User: What surface does this nanobody cover on UPF0102 protein KDA11_01125, from unclassified Candidatus Saccharibacteria?

Target sequence: MTNYSIGRYAEQVASEYLMNNGYKIVDRNWRTRWCEIDIVAHKNNCLYFCEVKYRKNTNHGHGLEYITKNKITKMQLSAELWVNTYSYEGDYSLSAISISGDNFILDSFIQSIT

Starting nanobody: QVQLVESGGGLVQAGDSLRLSCAASGRLDRIVAMGWFRQAPGKERERVASIFPRADVTDYADSVKGRFTISRDNAKRTLYLQMNTLKPEDTAVYYCAADDRGGETYWGQGTQVTVSS

The predicted pose of the binder on its target:
Amino acid sequence: MTNYSIGRYAEQVASEYLMNNGYKIVDRNWRTRWCEIDIVAHKNNCLYFCEVKYRKNTNHGHGLEYITKNKITKMQLSAELWVNTYSYEGDYSLSAISISGDNFILDSFIQSIT
Amino acid sequence: QVQLVESGGGLVQAGDSLRLSCAASGRLDRIVAMGWFRQAPGKERERVASIFPRADVTDYADSVKGRFTISRDNAKRTLYLQMNTLKPEDTAVYYCAADDRGGETYWGQGTQVTVSS
């Protein structure tokens, strides 16, 4: 399986997890010349801009330790660009999903990382 | 309603440094992203570096990470690209670009950078 198809499958697994947990998927793989967003999901009048990370091995904690202050700020700006593009004025949050291993097991889902 | 004018391109040797400037004018208060793109002959235009003014966050293409630095001078309304350790593969026309909150994209005319071996 190529790195491209691994990433695509991890995003599919994340999307199915979200739908099974009451989220409606609003957008996927939103790309601009500046940034990209893996998944935009909606639940309870709130949007969740979700980053999906895949790793082959689970060597550390919950697999989301890579989320630095700079990464959070970049995710925030990507979300702001999305909401401006589609004129969304409601609440939103930044979310993250970690998936790992050959069986694509969900390690963690953080609904709000701020 | 936004005009972008690039300058600072030229012919240099591999390993040299060069600084590009992008002078911006017009309605800048709605700009949500700015950056540099480049287009080599026969290739598609690719993103080189981005800056998101509200949070002072930058991002770089892998091919230039560690060698190029994007920066802004708000007082002069100028965007910069410092290019160090230039390689022949960096040869391209470099464009300044900006997006506003309404989804409009503004491009400069481009400045040629040529890096000889």

Model: It covers a target loop bearing R33 and W34, and a helical face including T73, K74, L77 and E80. The binder's framework and CDRs surround the loop, while CDR2 also meets the helix. All structures and outcomes here are computational predictions, not assay results. Numbering is sequential along each chain, and the best design so far serves as the template.

User: Does R101F improve complementarity with the target?

Model: No, predicted binding worsens. R101, in the binder's CDR3, only grazes target N84. The phenylalanine design has no reliable pose, so the cause is unclear.

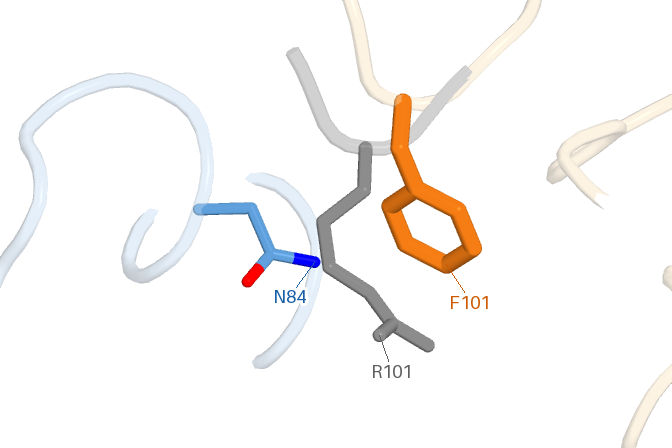
R101F near target N84, with old side chains gray, new ones orange and target residues blue. In every panel, a dashed line is a polar contact in that particular model; some don't hold up in repeat predictions, and the text doesn't count them.

User: Does D99L+G102R compromise binding?

Model: No, it is a predicted improvement and becomes the template. In CDR3, D99 forms a salt bridge with target R33 and a hydrogen bond to target W34; leucine keeps only the packing against W34. Binder T105 shifts from R33 to W34, while position 102 has no steady contact either way. A nonpolar neighbor may suit the tryptophan, but neither substitution is isolated.

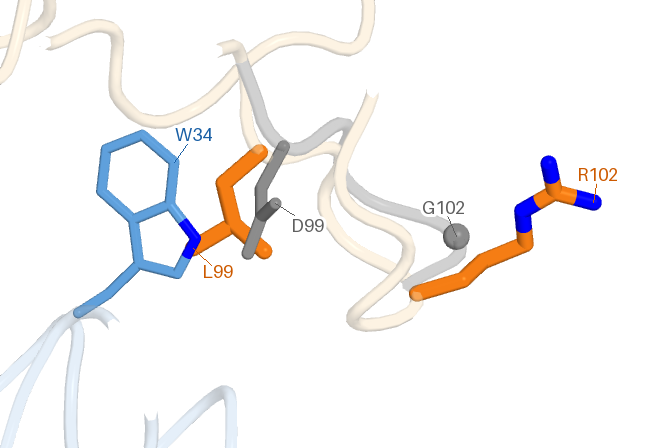
D99L+G102R near target W34, with the old binder overlaid on the new pose.

User: Does A55R make the association less stable?

Model: No, predicted stability is about the same, so the template stays. Arginine keeps this CDR2 position's contact with target T73, reaches L77 and pairs with E80. Desolvating and ordering a long, charged side chain may offset those gains.

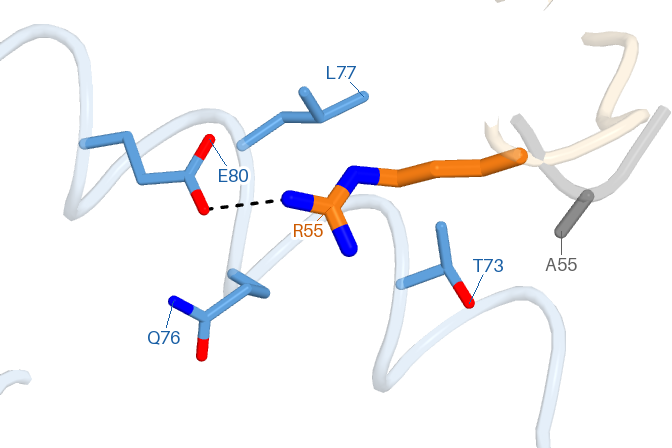
A55R with target T73, Q76, L77 and E80.

User: Would F52P+L99F+R101P bind better or worse?

Model: Far worse, by prediction, with no trustworthy pose. In the template, CDR2's F52 rests against target K74 and L77, L99 meets target W34, and R101's backbone hydrogen-bonds to target N84. Prolines could distort the loops, but the blame cannot be divided.

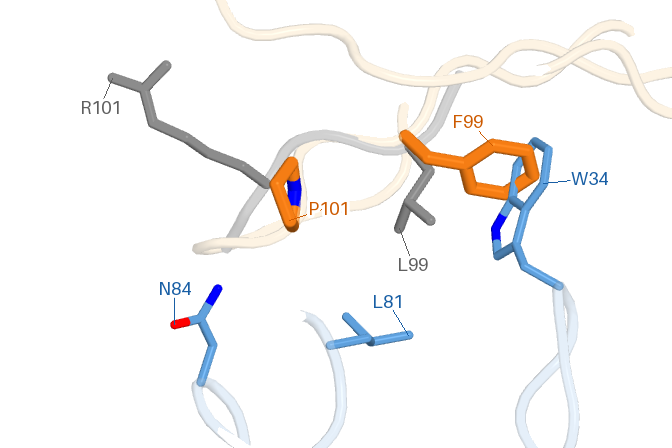
L99F and R101P near target W34, L81 and N84, overlaid on the template's pose.

User: Does F52W help or hurt?

Model: It is predicted to help, and is carried forward. Tryptophan retains target K74 and L77 and adds W34 and C35, although the binder's V57 and D59 lose some helix packing. The larger ring plausibly fills the space between the target's loop and helix.

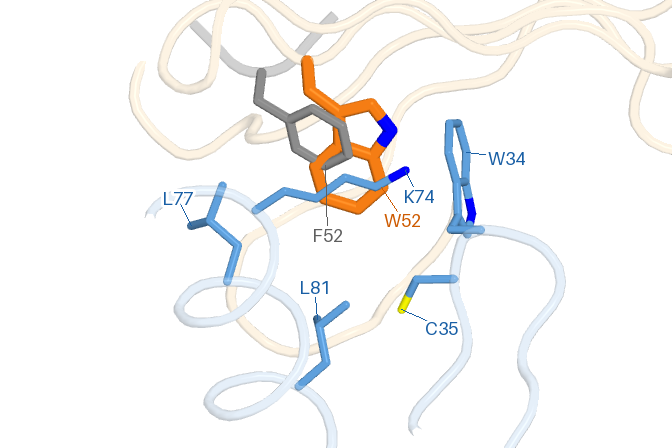
F52W with target W34, C35, K74, L77 and L81.

User: Does D56N+L99T improve the fit?

Model: No, predicted binding is far worse, and the pose is uncertain. CDR2's D56 only brushes target N70, whereas L99 nestles against target W34 and L81. Shorter, more polar threonine may serve that hydrophobic patch poorly, though D56N could contribute.

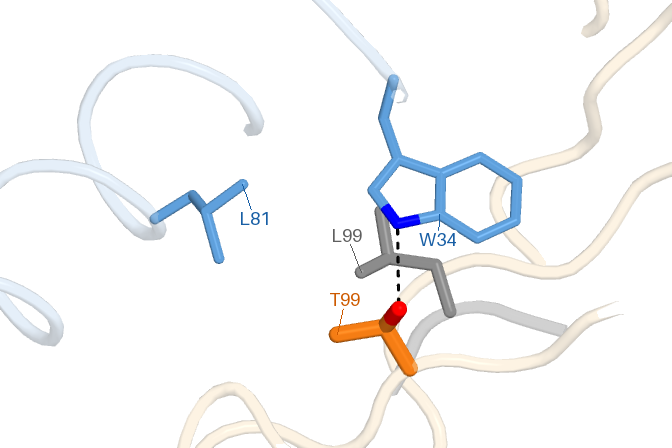
L99T near target W34 and L81.

User: Does G103L+T105S compromise binding?

Model: Yes, in the prediction it does. In CDR3, leucine turns a marginal contact with target L81 into packing against L81 and T85, and binder R54 gains a salt bridge with target E80. Serine keeps T105's hydrogen bond to target W34 but loses its packing. The missing methyl may matter, or leucine may be awkward.

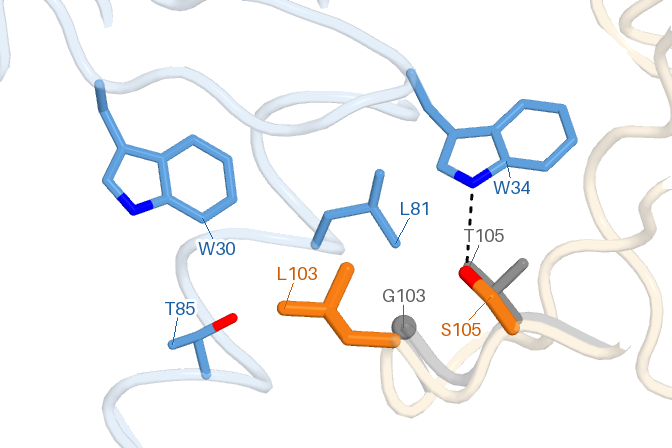
G103L+T105S with target W30, W34, L81 and T85.

User: Does L99Y+R101T destabilize the association?

Model: Yes, the modelled association is far less stable. Tyrosine still touches target W34 and L81, and threonine keeps the backbone hydrogen bond to target N84, so the contacts do not explain the drop.

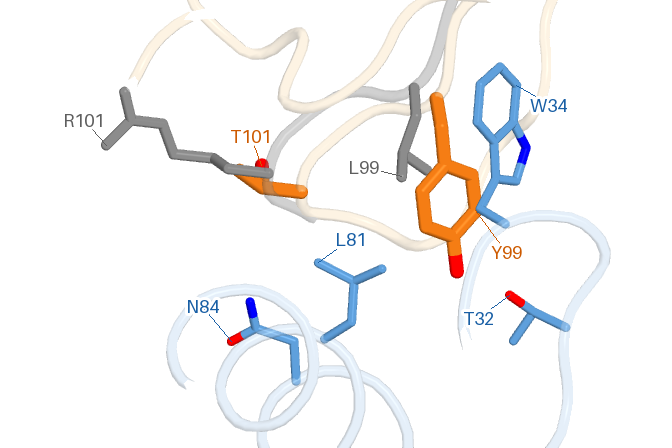
L99Y+R101T with target T32, W34, L81 and N84.

User: Would S50M+R101F+G103S bind better or worse?

Model: Better, by prediction, making it the new template. Methionine in CDR2 keeps contact with target W34, F101 trades a backbone hydrogen bond for packing against target N84, and S103 meets target L81 and hydrogen-bonds to T85. Framework R47 gains hydrogen bonds to the backbone of target R33 and W34, and R54 pairs with target E80, though binder W52 and A55 lose some contacts. R101F alone hurt the starting design, so its effect may depend on its neighbors.

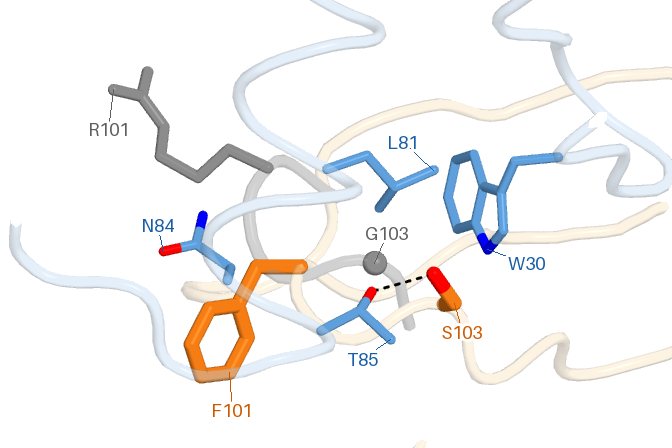
R101F and G103S with target W30, L81, N84 and T85.

User: Does T105D help or hurt?

Model: It is predicted to hurt. Aspartate gains a salt bridge with target R33 and keeps the hydrogen bond to W34, but no longer packs against that ring. Binder F101 and R102 also lose contacts around target N84. As with serine, threonine's nonpolar surface seems to be missed.

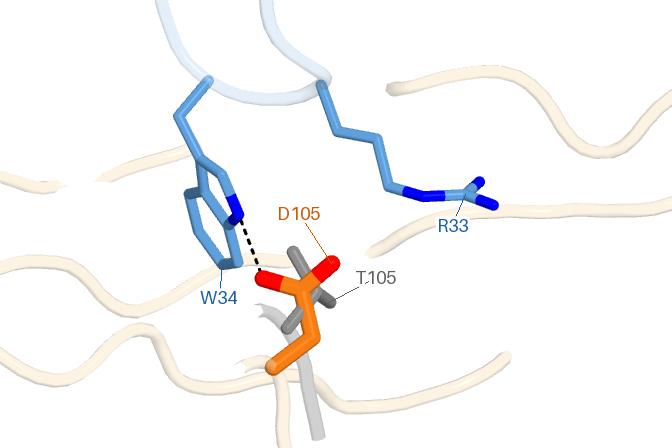
T105D with target R33 and W34.

User: Does F101T improve complementarity?

Model: No, computed binding worsens. A backbone hydrogen bond replaces the packing against target N84, and binder R102 loses its hold on target N84 and S87. In this template, the ring may help seat CDR3.

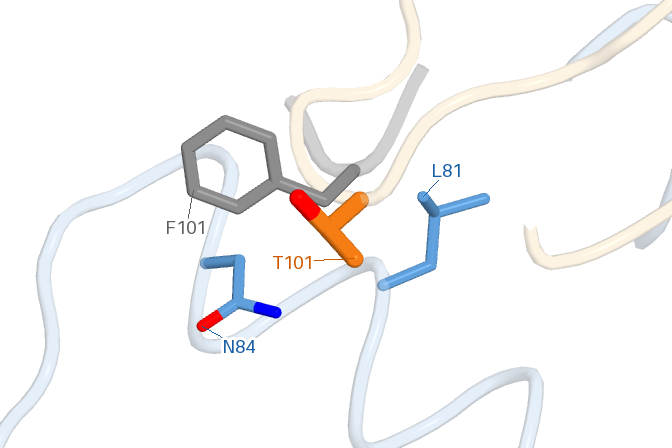
F101T with target L81 and N84.

User: Does G35F compromise binding?

Model: Yes, severely in the prediction, and no dependable pose emerges. The binder's G35, in CDR1, lies at the edge of contact with target W34. A phenyl ring probably takes space that the tryptophan needs.

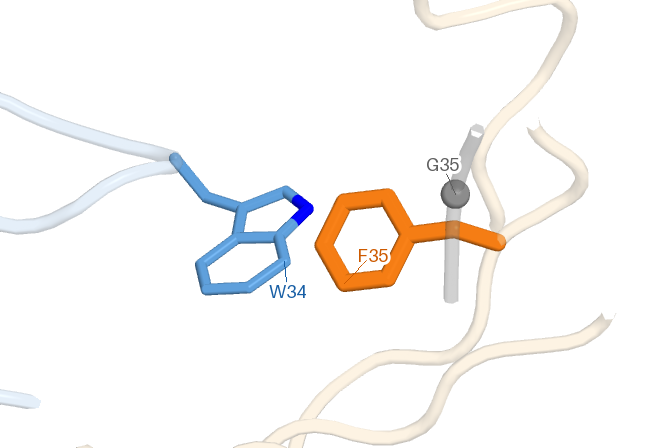
G35F near target W34.

User: Does M34W+M50Y make the association less stable?

Model: Yes, it is predicted to be far less stable. The binder's position 34, in CDR1, hardly contacts target W34 before or after. Y50 keeps the packing against that residue and adds a hydrogen bond to its backbone, yet binder F101 and R102 lose their packing against target N84. Either larger ring could be displacing the binder.

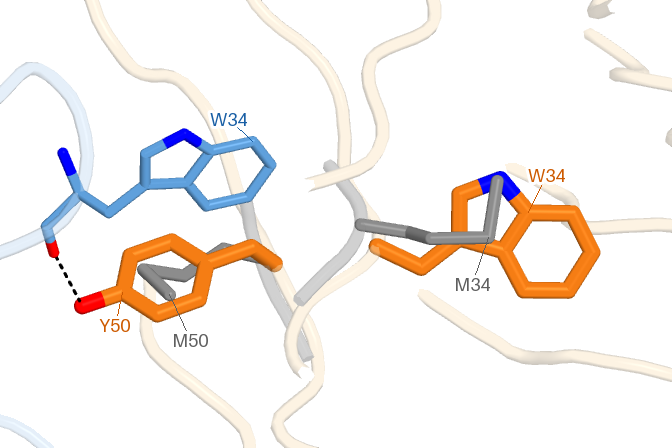
M34W+M50Y near target W34.

User: Would L99F alone bind better or worse?

Model: Far worse, by prediction, with no credible pose. Leucine fits against target W34 and L81, where a rigid ring may be too bulky. That would also fit the earlier designs with phenylalanine or tyrosine here.

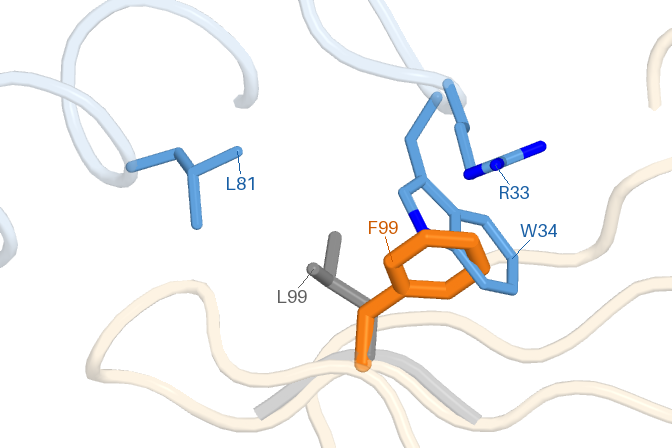
L99F near target R33, W34 and L81, overlaid on the template's pose.

User: Does P53L+V57I help or hurt?

Model: It is predicted to help, and both substitutions enter the template. In CDR2, isoleucine keeps valine's contacts with target T73 and K74 and extends to N70. Position 53 makes no consistent contact either way, but removing proline could reshape the loop, so neither gets sole credit.

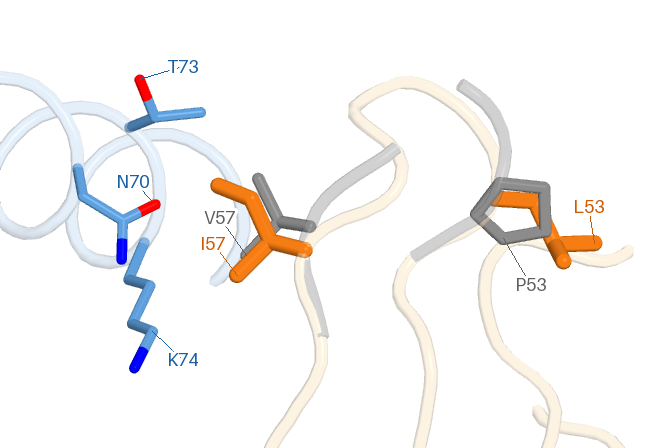
P53L+V57I with target N70, T73 and K74.

User: Does A33Y improve the fit?

Model: No, predicted binding is far worse, and the binder cannot be placed with confidence. Its A33, in CDR1, sits directly against target W34, probably leaving no room for tyrosine.

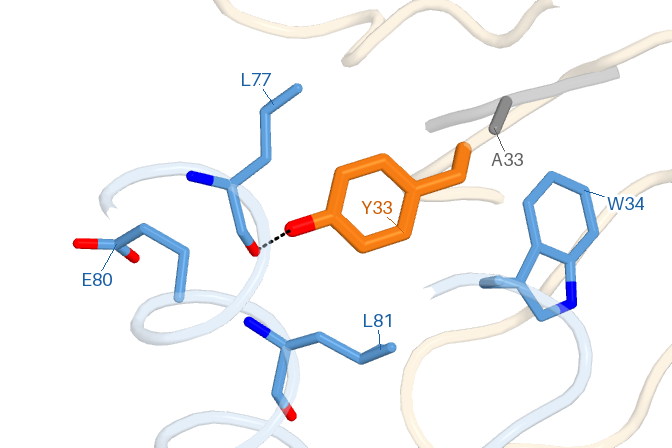
A33Y near target W34, L77, E80 and L81.

User: Does I57L compromise binding?

Model: No, it roughly matches the template in predicted binding, and isoleucine stays. Both isomers lie against target N70, T73 and K74, suggesting that branching matters little here.

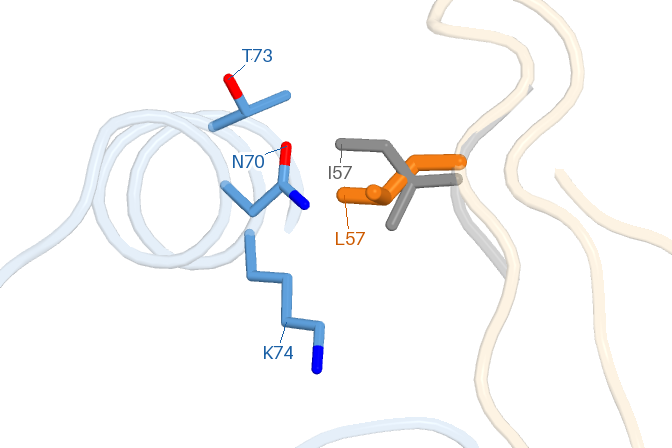
I57L with target N70, T73 and K74.

User: Which design is best overall, and what does this target want?

Model: The best carries S50M+F52W+P53L+V57I+D99L+R101F+G102R+G103S. It is predicted to bind far better than the start, with a confidently modelled interface.

Final sequence: QVQLVESGGGLVQAGDSLRLSCAASGRLDRIVAMGWFRQAPGKERERVAMIWLRADITDYADSVKGRFTISRDNAKRTLYLQMNTLKPEDTAVYYCAALDFRSETYWGQGTQVTVSS

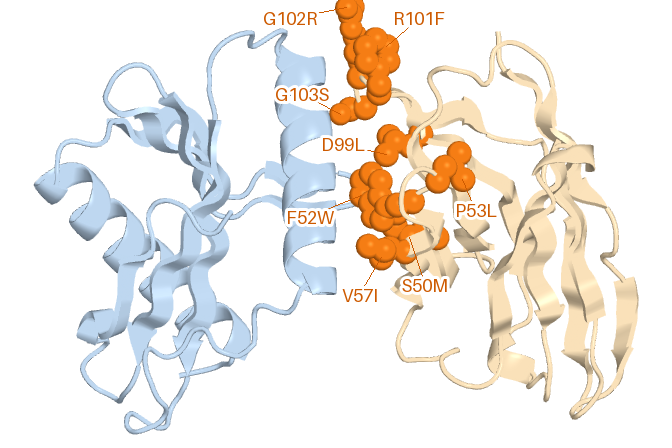
The final complex, with the target pale blue, the binder pale orange and changed side chains as orange spheres.

The predictions favor a snug, mostly nonpolar pocket around target W34, lined by the binder's A33, F37, M50, A97, L99 and T105. They favor small residues at binder positions 33 and 35, leucine at 99, and threonine at 105 for both packing and hydrogen bonding. The binder's F37 and W107 flank target R33, while R47 holds the loop's backbone.

Along the target helix, they favor tryptophan at binder position 52 against L77, isoleucine or leucine at 57 against N70, T73 and K74, and, in this setting, phenylalanine at 101 against N84. The binder's S103 hydrogen-bonds to target T85, and its R54 and D59 pair with target E80 and K74.

The predictions discourage aromatic rings at binder positions 33, 35 and 99. They also caution against chasing salt bridges: the one from position 55 brings no gain, and the one from 105 comes with weaker predicted binding.